User: The target is diaminopimelate epimerase from Microbacteriaceae.

Target sequence: MQRSGSGFQVDLGRWELAGGEPLVRAKDLQVARPGLGIDVGNPHVVVALSSEDELAEADLAFVPQLDPEPAAGANVELVVPADPLVVDGVGHITMRVHERGSGETLSCGTGAAAAALATRHWAGAAAPHQWRVQLPGGALGVRMFPTEDGEHVGLSGPAELVFDGVVALA

Starting binder: LPDGEIRRGRVRFRIRAVIFGHPVLDVPLDGRTFRDADELVDFLRDQFDEPFRNSDDYPQIRAVFEALLEELKRKLEQ

Predicted structure:
Amino acid sequence: MQRSGSGFQVDLGRWELAGGEPLVRAKDLQVARPGLGIDVGNPHVVVALSSEDELAEADLAFVPQLDPEPAAGANVELVVPADPLVVDGVGHITMRVHERGSGETLSCGTGAAAAALATRHWAGAAAPHQWRVQLPGGALGVRMFPTEDGEHVGLSGPAELVFDGVVALA
Amino acid sequence: LPDGEIRRGRVRFRIRAVIFGHPVLDVPLDGRTFRDADELVDFLRDQFDEPFRNSDDYPQIRAVFEALLEELKRKLEQ
Repeated sequence: MQRSGSGFQVDLGRWELAGGEPLVRAKDLQVARPGLGIDVGNPHVVVALSSEDELAEADLAFVPQLDPEPAAGANVELVVPADPLVVDGVGHITMRVHERGSGETLSCGTGAAAAALATRHWAGAAAPHQWRVQLPGGALGVRMFPTEDGEHVGLSGPAELVFDGVVALA
Repeated sequence: LPDGEIRRGRVRFRIRAVIFGHPVLDVPLDGRTFRDADELVDFLRDQFDEPFRNSDDYPQIRAVFEALLEELKRKLEQ
């Protein structure tokens, strides 16, 4: 892991399509949706939604139901690809995540990676290998790159120590 | 600040850290002194907020936090 400009980059390593395409039922979404199983060292199921309004309607205080249920559970990402999807060679998506064992979180780095991988998969061979993923906690970058042992997925994002001060002069 | 208060002319500092969208540190530094960079770094390490300890992201967040502390230490020792 290394600093890159104003943020850090982490190589998450190899990834794979794994766990099939389970149906996902989230509270307050009207219809169960097929997800896409992705492993980035941990299990994810990514679900495409049609709009940010639909994304906001999901109640992730409740555990999304997966059919079939994976043995180890899975993190569930609800994603909305941007329109246009690609700007200046970068794909754009917005997401929310329910983390296995934790519930909804403001940010999930491996979840952002899974979301970008799934969206690239759906977008086809011309899709970019660089992505900006907007989460409630902020935006993260994801890139896919070749290595000697196969394609890796990388995660980048802001990370800083910030000193804030208030001077009170009488 | 009124003249009768000891806080006249005080500077108030806090240090915050946000890592990949996780607020992991938010600590007031007012009135604290440290002997050296190691003491400050150890203090900040002890203040790291671990609500994410069970998160799948925890290893990456912790590693980045340690890298930020090392950068801070290096800058303070220059």

Advisor: All structures and binding effects here are computed predictions, not experimental measurements.

User: What happens if binder Val11 goes to Ile, Phe20 to Val and Asp56 to Thr?

Advisor: Predicted binding is weaker, with no reliable pose. Binder loop residue Phe20 originally packs against target Phe8, Val10, Leu140 and Leu155, while Asp56 forms a salt bridge with target Arg100. Valine may underfill that hydrophobic site and threonine lacks the charge, but the effects cannot be separated. The starting design remains the template.

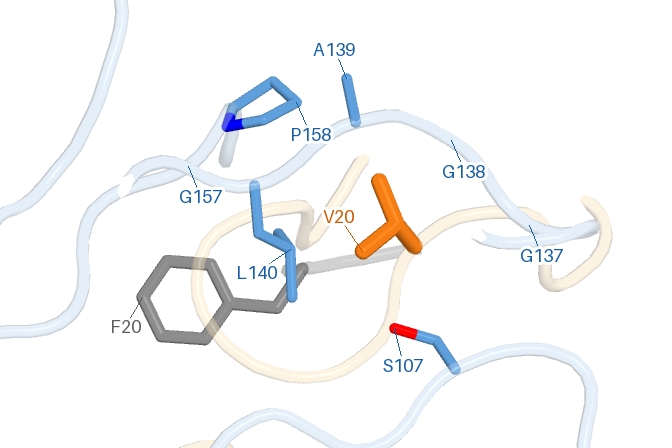
Phe20 to Val near target Ser107 and Leu140, overlaid on the earlier pose, with the old side chain gray, the new orange and the target blue. In every panel, a dashed line is a polar contact in that particular model; the discussion ignores those that don't recur across predictions.

User: And Leu1 to Met with Asp57 to Thr?

Advisor: Predicted affinity is essentially unchanged, so the template stays. Position 1 makes no lasting contact either way. Thr57 loses the aspartate's hydrogen bonds to target Gly109 and Thr110, perhaps offset by removing a negative charge near target Glu99.

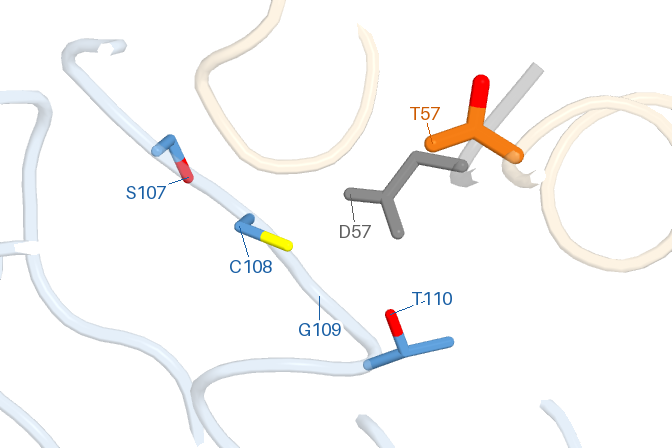
Asp57 to Thr beside target Gly109 and Thr110.

User: What about Val11 to Thr alone?

Advisor: Predicted binding is stronger, and this becomes the template. The loop residue grazes target Val166 and Val167 before and after, now also brushing Ala168. A polar group may suit this edge, though such light contacts explain little.

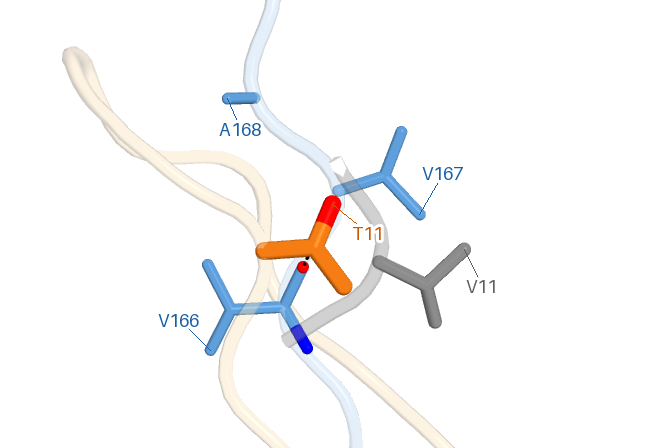
Val11 to Thr near target Val166, Val167 and Ala168.

User: How do Arg12 to Glu and Glu71 to Val fare?

Advisor: They lower predicted affinity and are dropped. No dependable pose emerges. In the template, Arg12 bonds to target Val166 through its backbone, and helical Glu71 forms a salt bridge with target Arg3. Valine cannot keep that bridge, though the charge reversal at 12 could also matter.

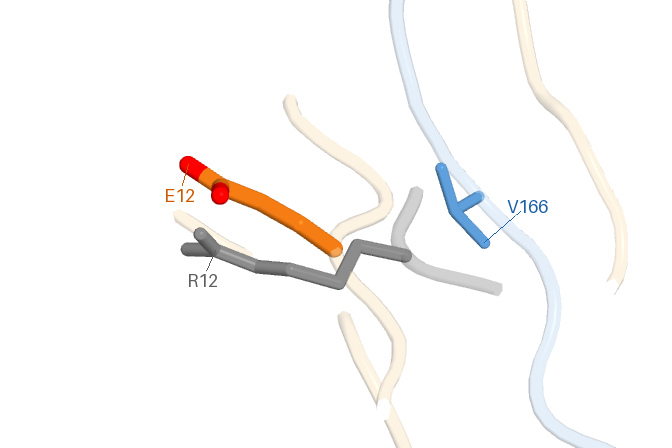
Arg12 to Glu beside target Val166.

User: What of Leu1 to Ser, Ile15 to Val and Ile61 to Tyr?

Advisor: Predicted affinity is higher, and all three enter the template. Ser1 stays clear of the target, and Val15, in the second strand, still packs against target Phe163. Tyr61 reaches from the third helix to hydrogen-bond with the target's Gly109 backbone, a plausible contribution that isoleucine cannot make.

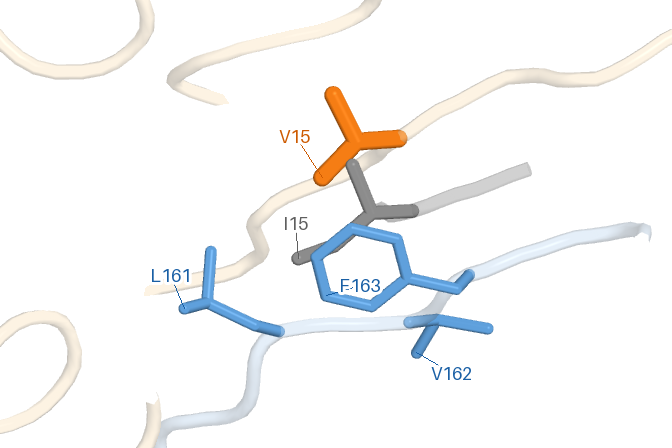
Ile15 to Val near target Leu161 and Phe163.

User: And Ala17 to Trp?

Advisor: Predicted binding is much weaker, with no credible pose, so alanine stays. It lies in the second strand, lightly touching target Glu160 and Leu161. A bulky indole probably cannot fit there without disturbing the strand pairing.

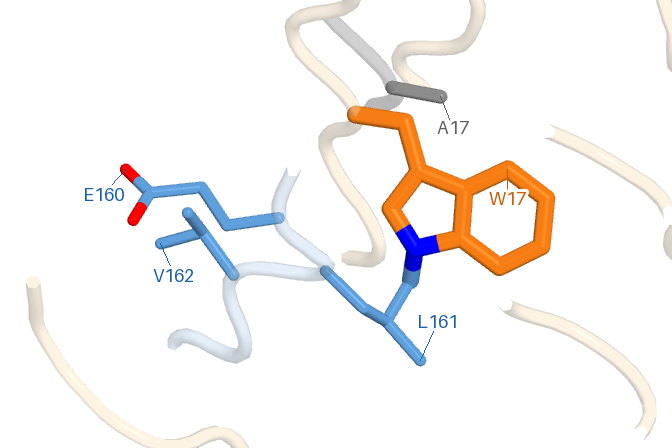
Ala17 to Trp near target Glu160 and Leu161.

User: What do Ala63 to Glu and Leu72 to Phe do?

Advisor: Together they strengthen predicted binding and join the template. Both sit in the third helix. Glu63 turns a glancing contact with target Met1 into packing and a backbone hydrogen bond. Phe72 meets target Leu161 and Phe163 as leucine does, perhaps filling that hydrophobic patch better.

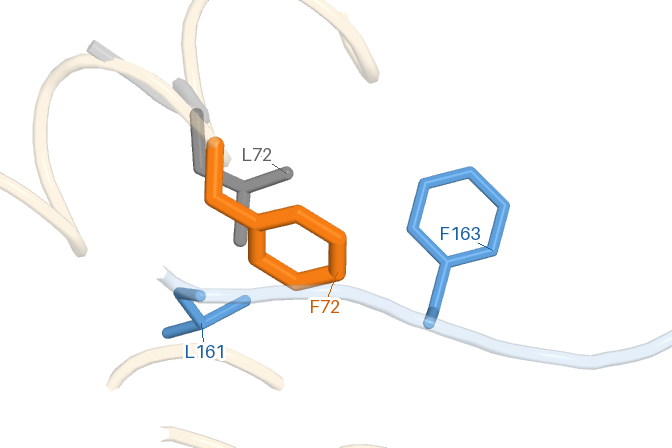
Leu72 to Phe against target Leu161 and Phe163.

User: What about Arg8 to Glu, Phe13 to Leu and Phe20 to Val?

Advisor: Predicted affinity is far lower, and none is kept. No pose is trustworthy. In the template, Arg8 has no lasting contact and Phe13 packs against target Phe163 and Gly165. Both variants carrying Val20 lose their pose, suggesting the large ring matters, although neither isolates it.

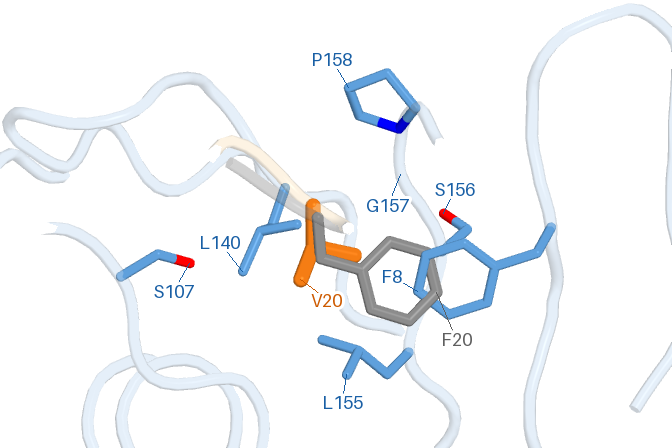
Phe20 to Val among target Phe8, Leu140 and Leu155.

User: And Ile19 to Lys?

Advisor: This makes predicted binding much weaker and leaves the pose unresolved. Ile19, which stays, packs against target Ala159 at the end of the binder's second strand. Lysine probably brings a charge into a spot suited to a branched hydrophobic group.

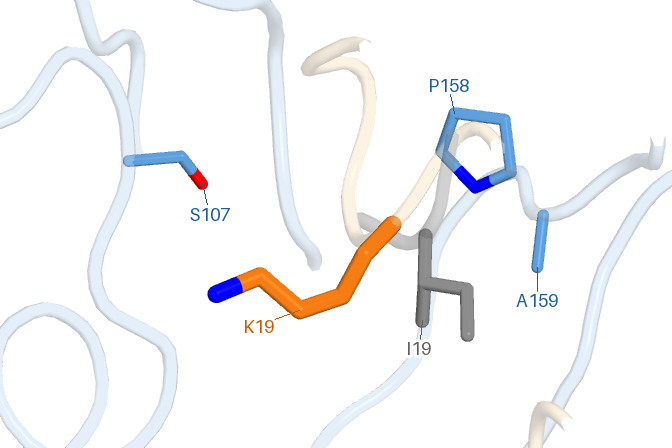
Ile19 to Lys beside target Pro158 and Ala159.

User: How about Asp3 to Arg, His22 to Gln and Ala67 to Val?

Advisor: Predicted binding is stronger, giving a new template. Arg3 now grazes target Phe163, and Gln22, like histidine, only brushes the loop around target Ser107. Helical Val67 packs against target Met1 and Phe8, which alanine scarcely reaches. That added nonpolar surface may help, although binder Tyr61 loses its hydrogen bond.

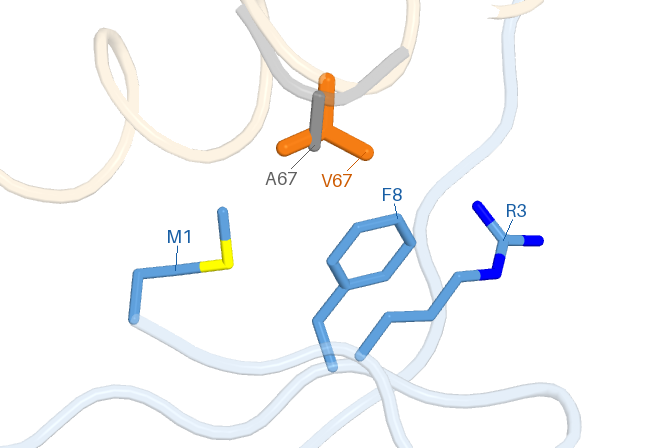
Ala67 to Val near target Met1 and Phe8.

User: What happens with Pro2 to Leu, Glu5 to Arg, Phe13 to Leu and Arg32 to Met?

Advisor: Predicted affinity rises, and the template takes all four. The binder's first strand now pairs with the target: Ser1 bonds to the backbone of target Ala159 and Leu161, and Arg5 to that of Phe163 and Gly165. Leu2 gains packing against target Leu161 and Phe163, and binder Arg3 forms a salt bridge with target Glu160. Leu13 shifts from target Phe163 toward Gly165 and Val167, while Met32 grazes Ala168. Removing proline, which lacks a backbone NH, may help the strand form.

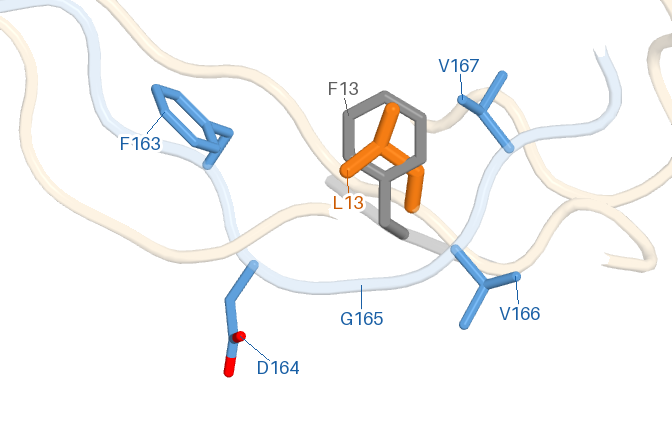
Phe13 to Leu along target Phe163 to Val167.

User: And Phe72 to Tyr?

Advisor: Predicted binding is far weaker, so phenylalanine stays. Tyrosine still packs against target Leu161 and Phe163, but binder Ser1 loses its backbone bonds and Arg3 its salt bridge. The hydroxyl may be poorly accommodated in this nonpolar patch, unsettling the first strand.

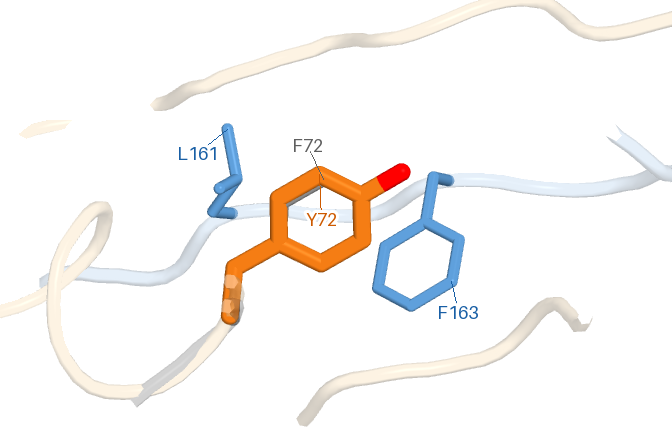
Phe72 to Tyr against target Leu161 and Phe163.

User: What of Arg10 to Ala, Gln60 to Ile and Lys75 to Val?

Advisor: Higher predicted affinity makes this the template. Ala10 skims target Val166, as arginine does. On the helix, Ile60 keeps contact with target Val10 and Leu12, and Val75 with Phe163, so nonpolar side chains now face nonpolar partners, a likely benefit. Binder Ser55 and Tyr61 also gain hydrogen bonds to target Glu99 and Ser107, respectively.

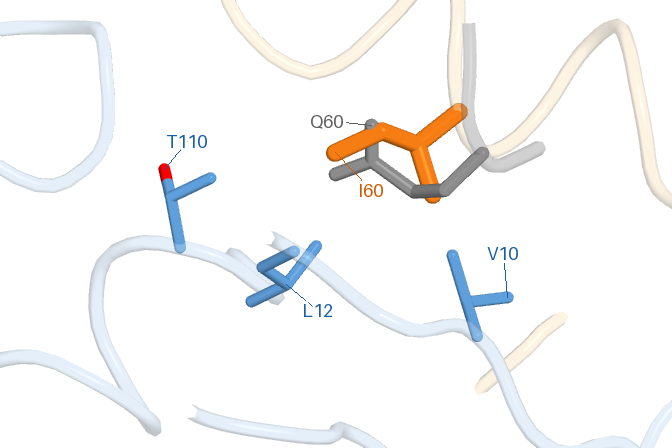
Gln60 to Ile near target Val10 and Leu12.

User: And Arg7 to Gln, Asp36 to Ser and Asp56 to Met?

Advisor: Predicted affinity is lower, and the template stands. Gln7 preserves the backbone pairing, and position 36 still just grazes target Leu169. Met56 packs against target Asn42 and Arg100 but gives up the aspartate's salt bridge to Arg100 and hydrogen bonds to Asn42 and Asn75, the likeliest cost.

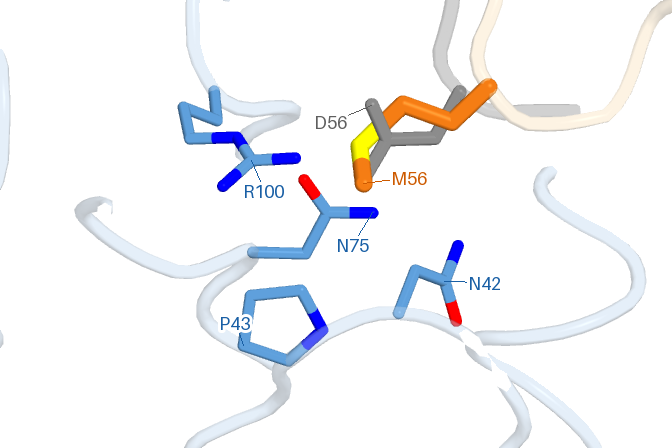
Asp56 to Met among target Asn42, Asn75 and Arg100.

User: How do Arg5 to His, Arg8 to Lys and Pro23 to Glu compare?

Advisor: They weaken predicted binding and are set aside. His5 retains the backbone bonds, but Lys8 loses arginine's packing against target Leu169, and Glu23 loses proline's against target Leu106. Either loss could contribute.

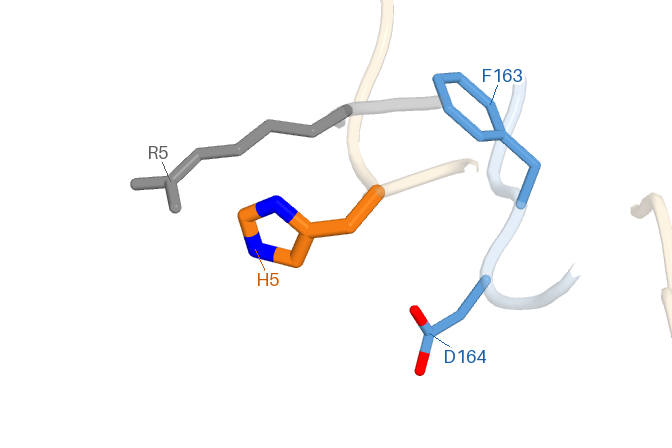
Arg5 to His beside target Phe163 and Asp164.

User: What about Arg7 to Glu, Ala17 to Leu and Phe72 to Leu?

Advisor: Predicted binding is much weaker, leaving the template unchanged. Glu7 still pairs with target Gly165 and Val167, Leu17 packs against Leu161, and Leu72 against Leu161 and Phe163. These retained contacts do not explain the drop, though binder Ser55 and Tyr61 lose hydrogen bonds elsewhere. Crowding at 17 or a poorer fit at 72 is possible.

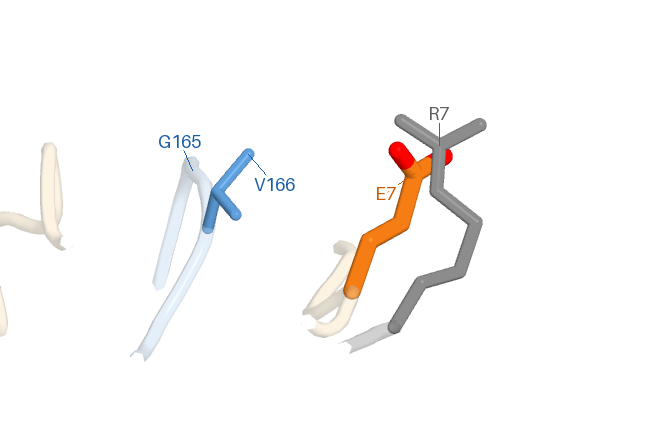
Arg7 to Glu beside target Gly165 and Val166.

User: Which design is best overall?

Advisor: It is the template that gains Ala10, Ile60 and Val75, with a confidently modelled interface and far stronger predicted binding than the start.

Final binder: SLRGRIRRGATRLRVRAVIFGQPVLDVPLDGMTFRDADELVDFLRDQFDEPFRNSDDYPIYREVFEVLLEEFKRVLEQ

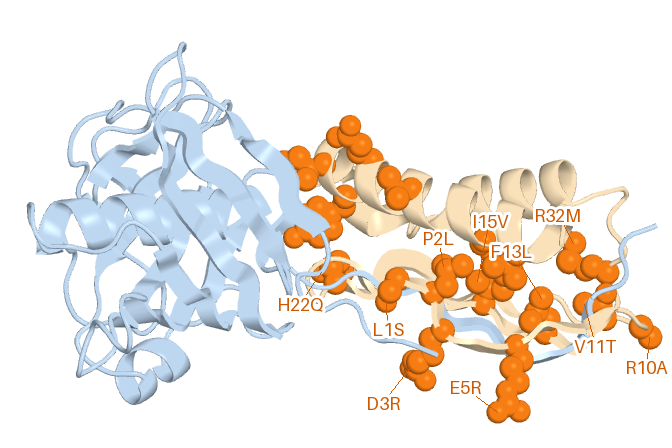
The final complex, with the target pale blue, the binder pale orange and side chains that differ from the start as orange spheres.

User: What does this target want from a binder?

Advisor: The predictions favor two binder strands pairing with the target backbone between Ala159 and Ala168, supported by hydrophobic packing. On the binder, that means phenylalanine at 20 for the site around target Phe8, Leu140 and Leu155, phenylalanine at 72 against target Leu161 and Phe163, a small residue at 17 and isoleucine at 19. Aliphatic residues at 2, 60, 67 and 75 also appear helpful, though each arrives with other substitutions.

Favored polar residues are binder Asp56 facing target Arg100, Asn42 and Asn75, binder Arg3 facing target Glu160, and Thr11 at the edge. The clearest things to avoid are tryptophan at 17, lysine at 19 and tyrosine at 72, each of which alone sharply lowers predicted affinity. Shrinking Phe20 or removing the charge of Asp56 also looks unfavorable, with less certainty.